Designing a minibinder against a zinc-ribbon domain-containing protein

The target was a zinc-ribbon domain-containing protein: MVTVMPAVAASSSWTDEDGTRLPSGDVHAWWRGQNQTLCGVPLHRARLGRFSHVLWIDAMWVHDTAAADTPVMAMCPRCTAATRPKRGRRADRARTRPRP

The starting design was a minibinder of 63 residues: DVRRILRAFAKWLRESAPRSSPAIYRLQLRRLRRLKNENPEYAEIIEYYIRMAEEELERAEAA

Predicted structure:
Amino acid sequence: MVTVMPAVAASSSWTDEDGTRLPSGDVHAWWRGQNQTLCGVPLHRARLGRFSHVLWIDAMWVHDTAAADTPVMAMCPRCTAATRPKRGRRADRARTRPRP
Amino acid sequence: DVRRILRAFAKWLRESAPRSSPAIYRLQLRRLRRLKNENPEYAEIIEYYIRMAEEELERAEAA
């Protein structure tokens, strides 16, 4: 199946209670197989680890629900801009039409 | 601020299904349970979110 959502490359990691390796530190969107992030940062230069099993959208949700004084991820703003839907919220509103 | 965090969970549940992986739902469930224990005045709404996330986890694990 073709995936239209990039995975994650990040500068640090942690392991959850189920043994899943999860991203932390500086977090970037990254197409699997590429040697740089969506925003053009080379993985080796920035010492980013690959998280082929973590989608960028999931990392965003984990970030958005974190407590204010427990930041686990710094989401790259350029990658955030590069992954927003082409239609944005307009595509959601156009779902009924016919009409926004 | 607990209210902001709860709004973020509500948005996540509304917009992420069925896209999140089981590992993400397990993580978010642990966070919700912790939040419920720490904020008993919000226990009813948090339990509602927990039930929703548990349903989505079941769906994700069956896939």
């Amino acid at each position: 199946m073709v995936t239209v959502m990039p995975a994650v490359a990040a500068s640090s990691s942690w392991t959850d209670e189920d043994g899943t390796r999860l991203p932390s530190g500086d977090v970037h969107a990254w197409w699997r197989g590429q040697n740089q992030t969506l925003c053009g940062v080379p993985l080796h230069r920035a010492r980013l680890g690959r998280f082929s099993h973590v989608l960028w959208i999931d990392a965003m949700w984990v970030h958005d629900t974190a407590a204010a004084d427990t930041p686990v991820m710094a989401m790259c703003p350029r990658c955030t801009a590069a992954t927003r839907p082409k239609r944005g919220r307009r595509a959601d509103r156009a779902r009924t039409r016919p009409r926004p | 601020d607990v209210r902001r965090i709860l709004r973020a969970f509500a948005k996540w549940l509304r917009e992420s299904a069925p896209r999140s992986s089981p590992a993400i739902y397990r993580l978010q469930l642990r966070r919700l349970r912790r939040l419920k224990n720490e904020n008993p005045e919000y226990a009813e709404i948090i339990e509602y979110y927990i039930r929703m996330a548990e349903e989505e986890l079941e769906r994700a694990e069956a896939a």

The site centered on a helical stretch of the target bearing D58, W61, V62 and T65. The binder's first helix lay against W61 and T65, while its second covered D58 and V62 and reached an acidic patch at target D16, E17 and D18. All structures and binding outcomes here were computed predictions, not measurements. Each design was compared with the parent sequence, meaning the best one found up to that point.

For the first design, F9M/K11R/E58R, predicted binding was weaker than the parent's. Binder M9 and R11 still rested against target T65 and W61 respectively, and position 58, in the third helix, made no lasting contact. Elsewhere, binder W12 gained a hydrogen bond to target D58, but binder A8 and E15 lost their packing. No single replacement could be blamed.

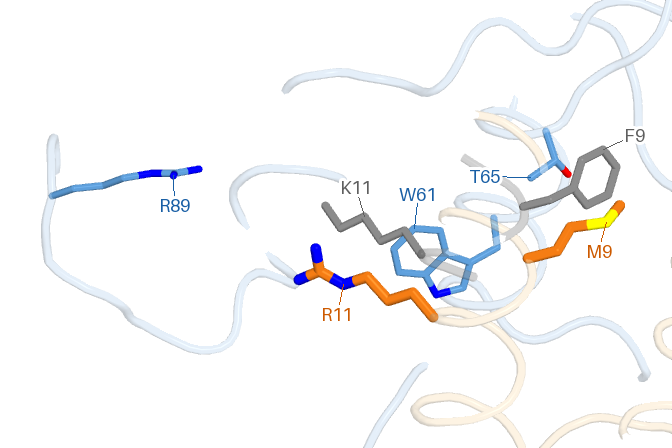
K11R and F9M near target W61, T65 and R89, with old side chains in gray, new ones in orange and target residues in blue. Here and below, any dashes link polar atoms that lie close in one sampled model; only those that persist from model to model count as bonds in the text.

A23L/R30N/R31M was expected to weaken the complex greatly, and the binder could not be placed reliably. In the parent, A23 only grazed target T20, but R30 formed salt bridges with the acidic patch and R31 hydrogen-bonded to target T65 and the V62 backbone. Asparagine carries no charge and methionine's side chain cannot donate hydrogen bonds, so the second helix probably lost its polar anchors.

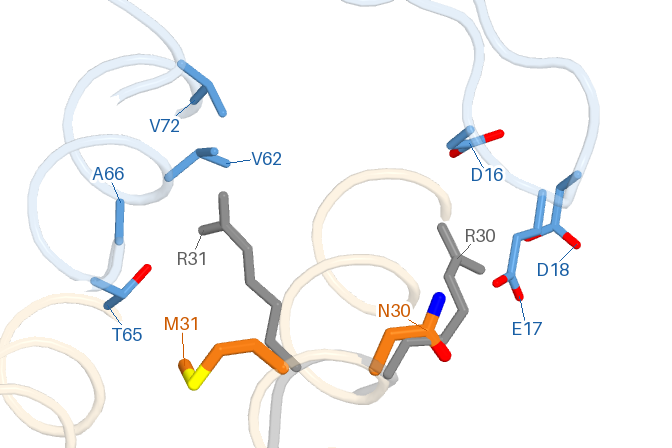
R31M and R30N laid onto the earlier design's pose, near target D16, E17, D18, V62 and T65.

Under A8R/F9M/K11R, the modelled interface became weaker. Binder position 8 traded packing against target T65 for a salt bridge and other contacts with D64, while binder R4 lost its hydrogen bond to the target's A66 backbone. Positions 9 and 11 kept their partners. A new charge pair was not enough to make this combination favorable.

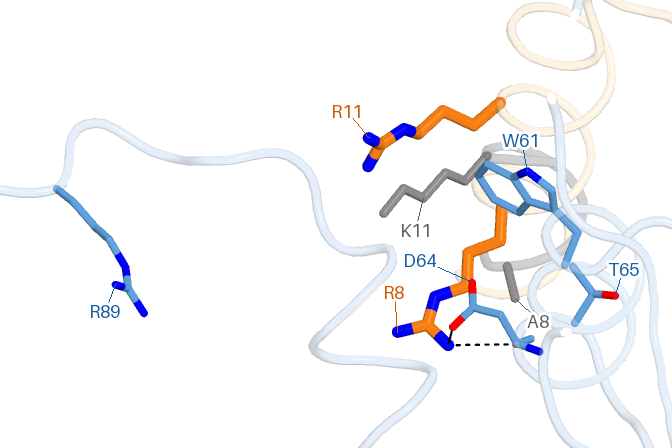
A8R and K11R near target W61, D64, T65 and R89.

The A8L/W12M/R30S design fell far below the parent in predicted binding and had no dependable bound structure. It enlarged the alanine facing target T65, removed the aromatic ring lying against target W61 and took away the charge facing the acidic patch. Any of these could have contributed.

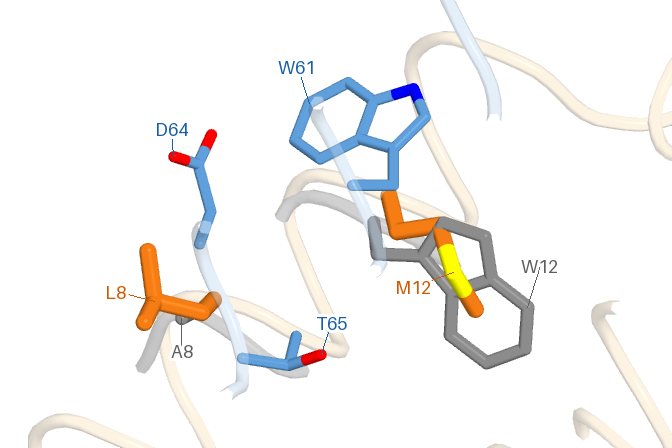
A8L and W12M laid onto the earlier design's pose, near target W61, D64 and T65.

With Y25V, the target was predicted to be held more tightly, and this design became the parent sequence. Neither tyrosine nor valine at this second-helix position touched the target consistently. Binder S16, however, gained packing and a hydrogen bond with target W61, while binder R4 lost its bond to target A66. The benefit was presumably indirect, perhaps a change in how the helices settled.

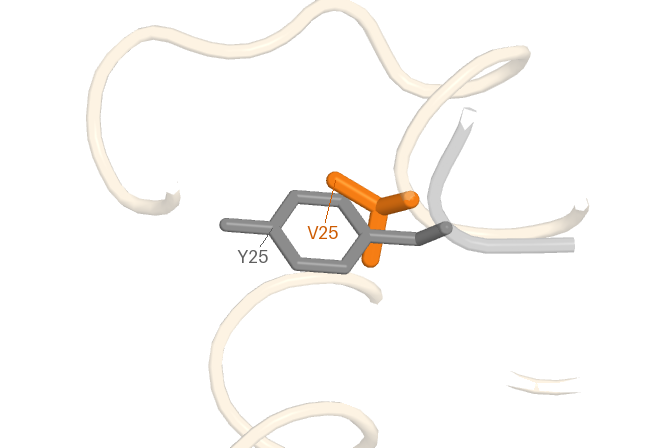
Y25V, with no target residue close enough to be drawn.

For L27Y, expected binding was far weaker than the new parent's. Binder L27, in the second helix, nestled against target W14, L22 and V62, and tyrosine met the same residues. The contacts therefore did not explain the drop, although a larger ring with a polar tip may have fitted this parent's interface poorly.

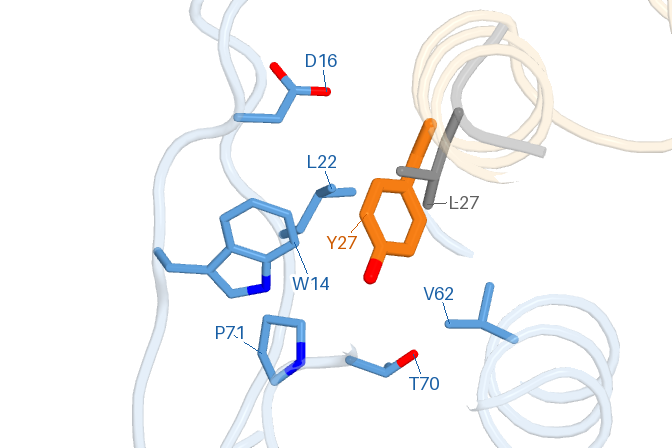
L27Y near target W14, D16, L22 and V62.

S16T, in the first helix, was expected to weaken the complex. Threonine kept serine's hydrogen bond and packing with target W61 and also reached I57. Farther away, binder R34 lost a salt bridge with target D69. The extra methyl group may have nudged the binder into a less favorable position.

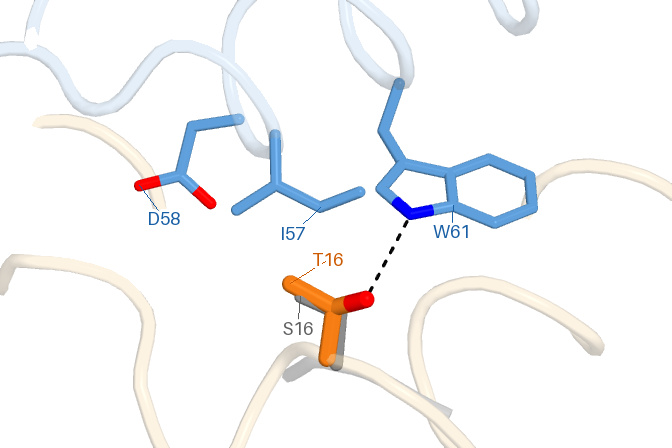
S16T near target I57, D58 and W61.

Under S21N, the computed interface became weaker. Binder S21, in the loop between the first two helices, had only brushed target D58, whereas N21 made a backbone hydrogen bond to it. Meanwhile binder A8 lost its packing against target D64, so a gain in the loop may have come at the first helix's expense.

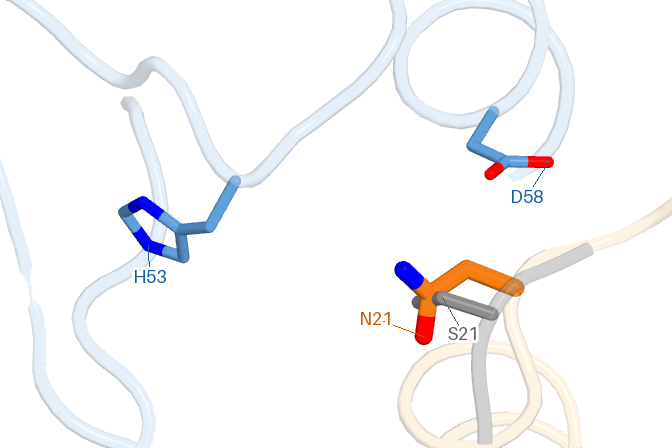
S21N near target H53 and D58.

The F9H/Q28G/R31K design far outperformed the parent in predicted binding, and all three replacements were carried forward. Binder F9 had leaned on target T65; histidine kept that contact and added packing and a hydrogen bond with W61, as a ring with polar nitrogens can. Binder G28 gave up glutamine's hydrogen bond to target T65 and just skimmed W61. Binder K31 retained arginine's hydrogen bonds to target T65, left V62 and lay against W61.

Binder W12 and S16 also gained hydrogen bonds to target D58, while binder A8 and K11 lost packing. Smaller side chains may have let the helices close around target W61, but the replacements came together and none could be credited alone.

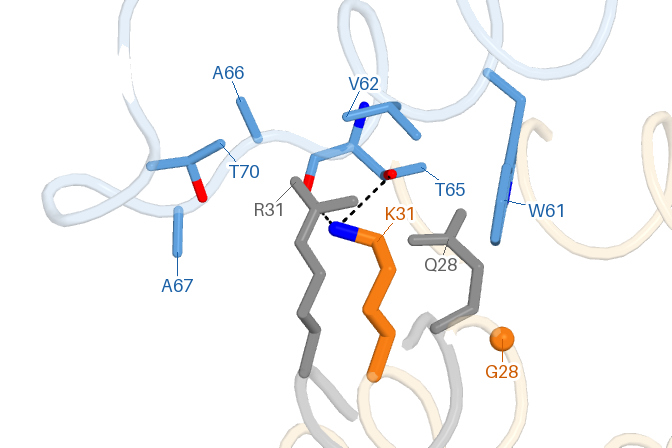
R31K and Q28G near target W61, V62, T65 and A66.

With L27Y made on this new parent sequence, the target was predicted to be held about equally tightly, and the replacement was not kept. Leucine now touched target L22 and W61. Tyrosine added target W14, D16 and V62, but binder K31 lost its packing against W61. The rearranged interface apparently accommodated a ring that had been very costly before, without profiting from it.

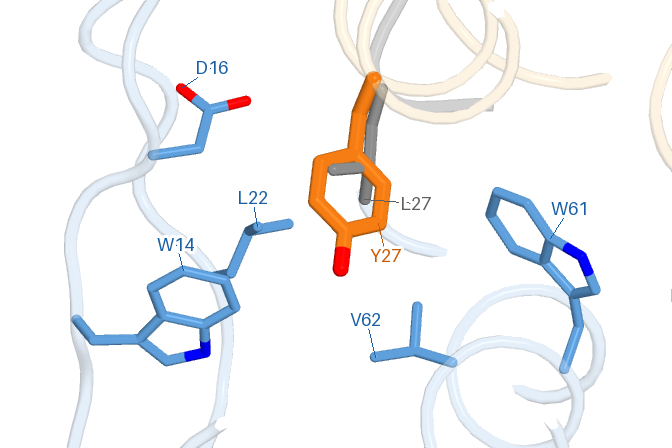
L27Y near target W14, D16, L22, W61 and V62.

For I5V/E15G/L27Y, modelled binding was far weaker than the parent's. Binder V5 still met target T65, binder G15 lost a glancing contact with target I57, and the tyrosine made the same contacts as in the previous design. Since L27Y alone had been tolerated, the first-helix replacements were implicated, by themselves or in combination with it. Valine offers less packing surface than isoleucine, and glycine tends to destabilize helices.

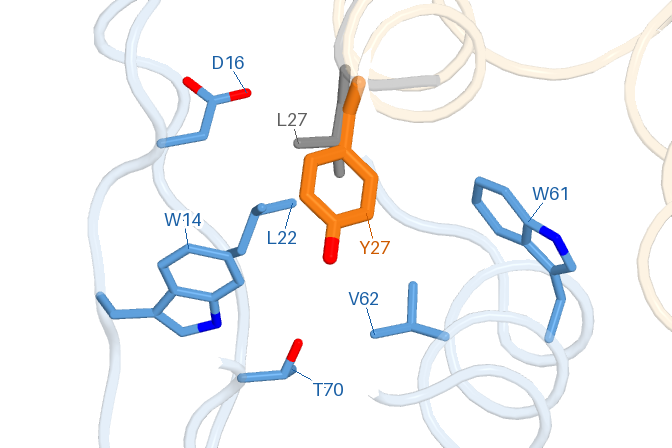
L27Y near target W14, D16, L22, W61, V62 and T70.

A53V was expected to leave the complex essentially unchanged, and the parent was retained. This position lay in the binder's third helix, where neither alanine nor valine engaged the target, so the added bulk probably had nothing to offer the interface.

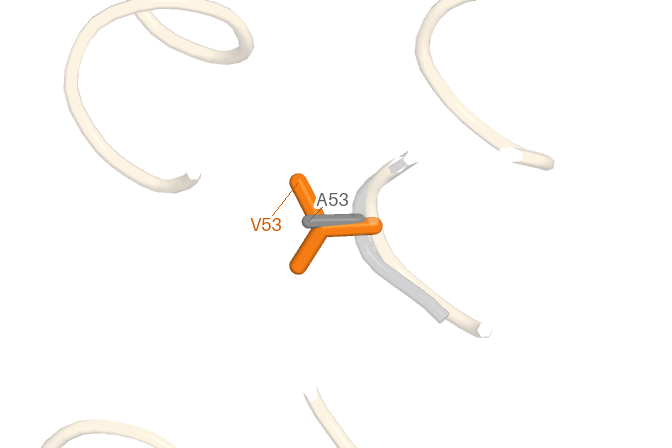
A53V, with no target residue near enough to be shown.

Under A8N/H9M/S16D, the predicted interface became far weaker, with no trustworthy placement of the binder. Binder A8 had made only light contacts, but H9M removed the ring that hydrogen-bonded to target W61. S16D put a negative charge where serine had bonded to target D58, and repulsion between the aspartates was a plausible contributor.

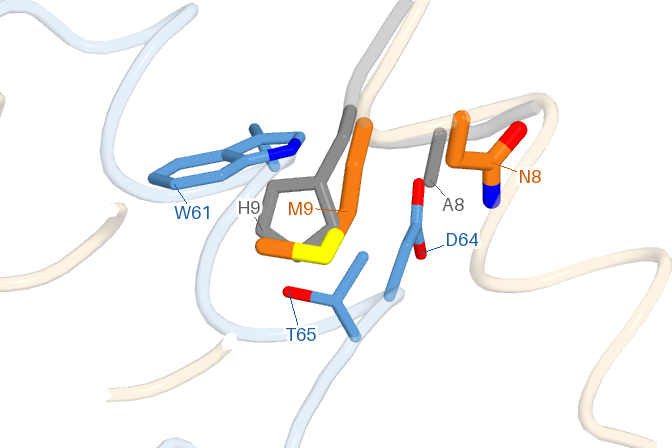
H9M and A8N near target W61, D64 and T65.

The E55A design roughly matched the parent in computed binding and was not carried forward. Neither glutamate nor alanine at this third-helix position made lasting contact with the target, which suggested that its charge mattered little to the interface.

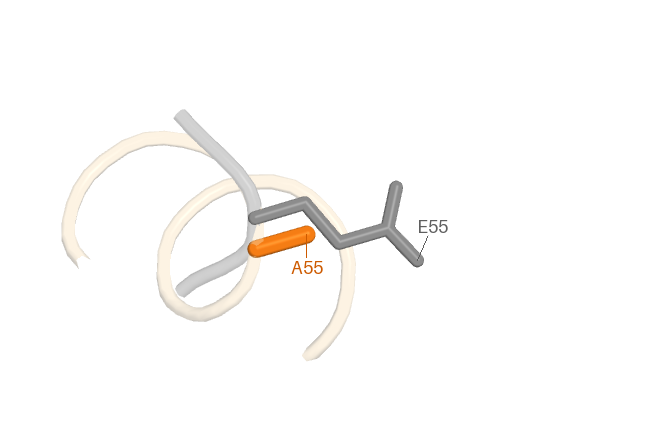
E55A, with no target residue close enough to appear.

With I5M/W12F/S21V, the target was predicted to be held far more weakly, and the bound arrangement was uncertain. In the parent, I5 touched target T65, W12 lay against target W61 and hydrogen-bonded to D58, and S21 bonded to the target's H53 backbone. Phenylalanine lacks tryptophan's ring NH and valine lacks serine's hydroxyl, so lost hydrogen bonds were a reasonable, though untested, explanation.

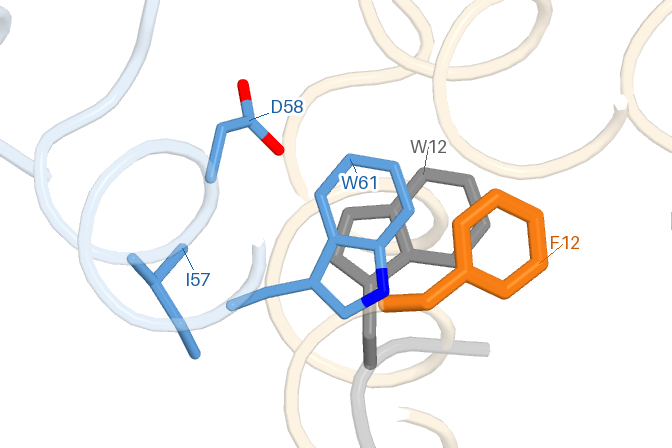
W12F laid onto the earlier design's pose, near target I57, D58 and W61.

For S21L/I24H/L27I, expected binding was far weaker than the parent's. Binder L21 touched target H53 without serine's hydrogen bond, and binder H24 kept isoleucine's contact with target D58 while adding V54. Binder position 27 moved from target L22 and W61 to W14. Binder R30 also lost its salt bridge to target D18, and binder K31 its packing against W61, suggesting that the second helix had shifted.

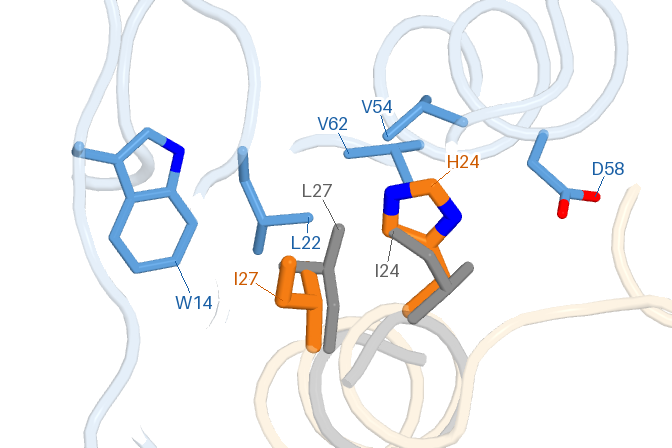
I24H and L27I, with the old binder laid onto the new pose, near target W14, L22, V54, D58 and V62.

R19S/R26V/R34G was expected to leave the complex about as strong as before, and the parent stayed. Binder position 19, in the loop, still grazed target L55, and position 26, in the second helix, still grazed target D18. R34G removed a salt bridge with target D69, which appeared dispensable, at least in this combination.

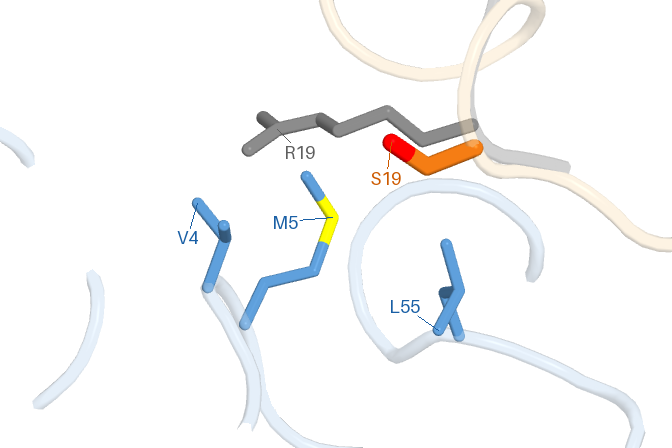
R19S near target V4, M5 and L55.

The best design overall carried F9H/Y25V/Q28G/R31K, with a confidently modelled interface and far stronger predicted binding than the start: DVRRILRAHAKWLRESAPRSSPAIVRLGLRKLRRLKNENPEYAEIIEYYIRMAEEELERAEAA

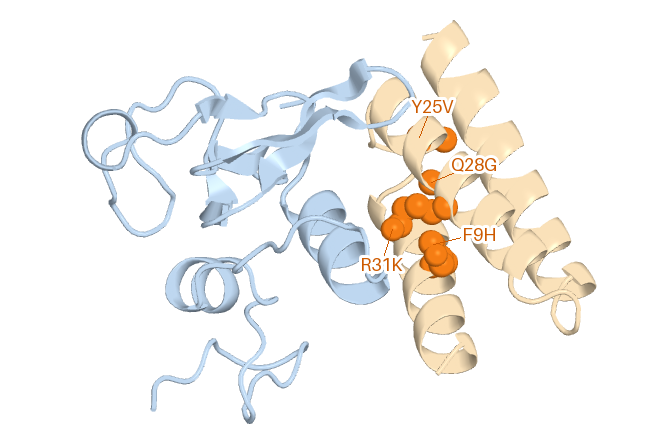
The whole final complex, with the target in pale blue, the binder in pale orange and side chains that differ from the start as orange spheres.

The predictions favored a binder that surrounded target W61 and offered hydrogen bonds to D58 and T65 on either side of it. In the binder's first helix, that meant rings able to both pack and hydrogen-bond, H9 and W12, along with hydrophobic I5 against target T65. Small hydroxyl side chains suited the end of that helix and the loop, where binder S16 and S20 bonded to target D58 and binder S21 to the target's H53 backbone. In the second helix, the favored set was aliphatic I24 and L27, a positive R30 facing target E17 and D18, and K31 spanning target W61 and T65, accompanied by a tiny G28 and by V25 away from the contact surface.

The predictions disfavored enlarging binder S16 or S21, and combinations that stripped the charge from R30 or the hydrogen-bonding rings from H9 or W12. Tyrosine at binder position 27 was neutral at best, and single replacements in the third helix brought no gain. Extra contacts at one position were a poor guide, because they often came with losses elsewhere in the interface.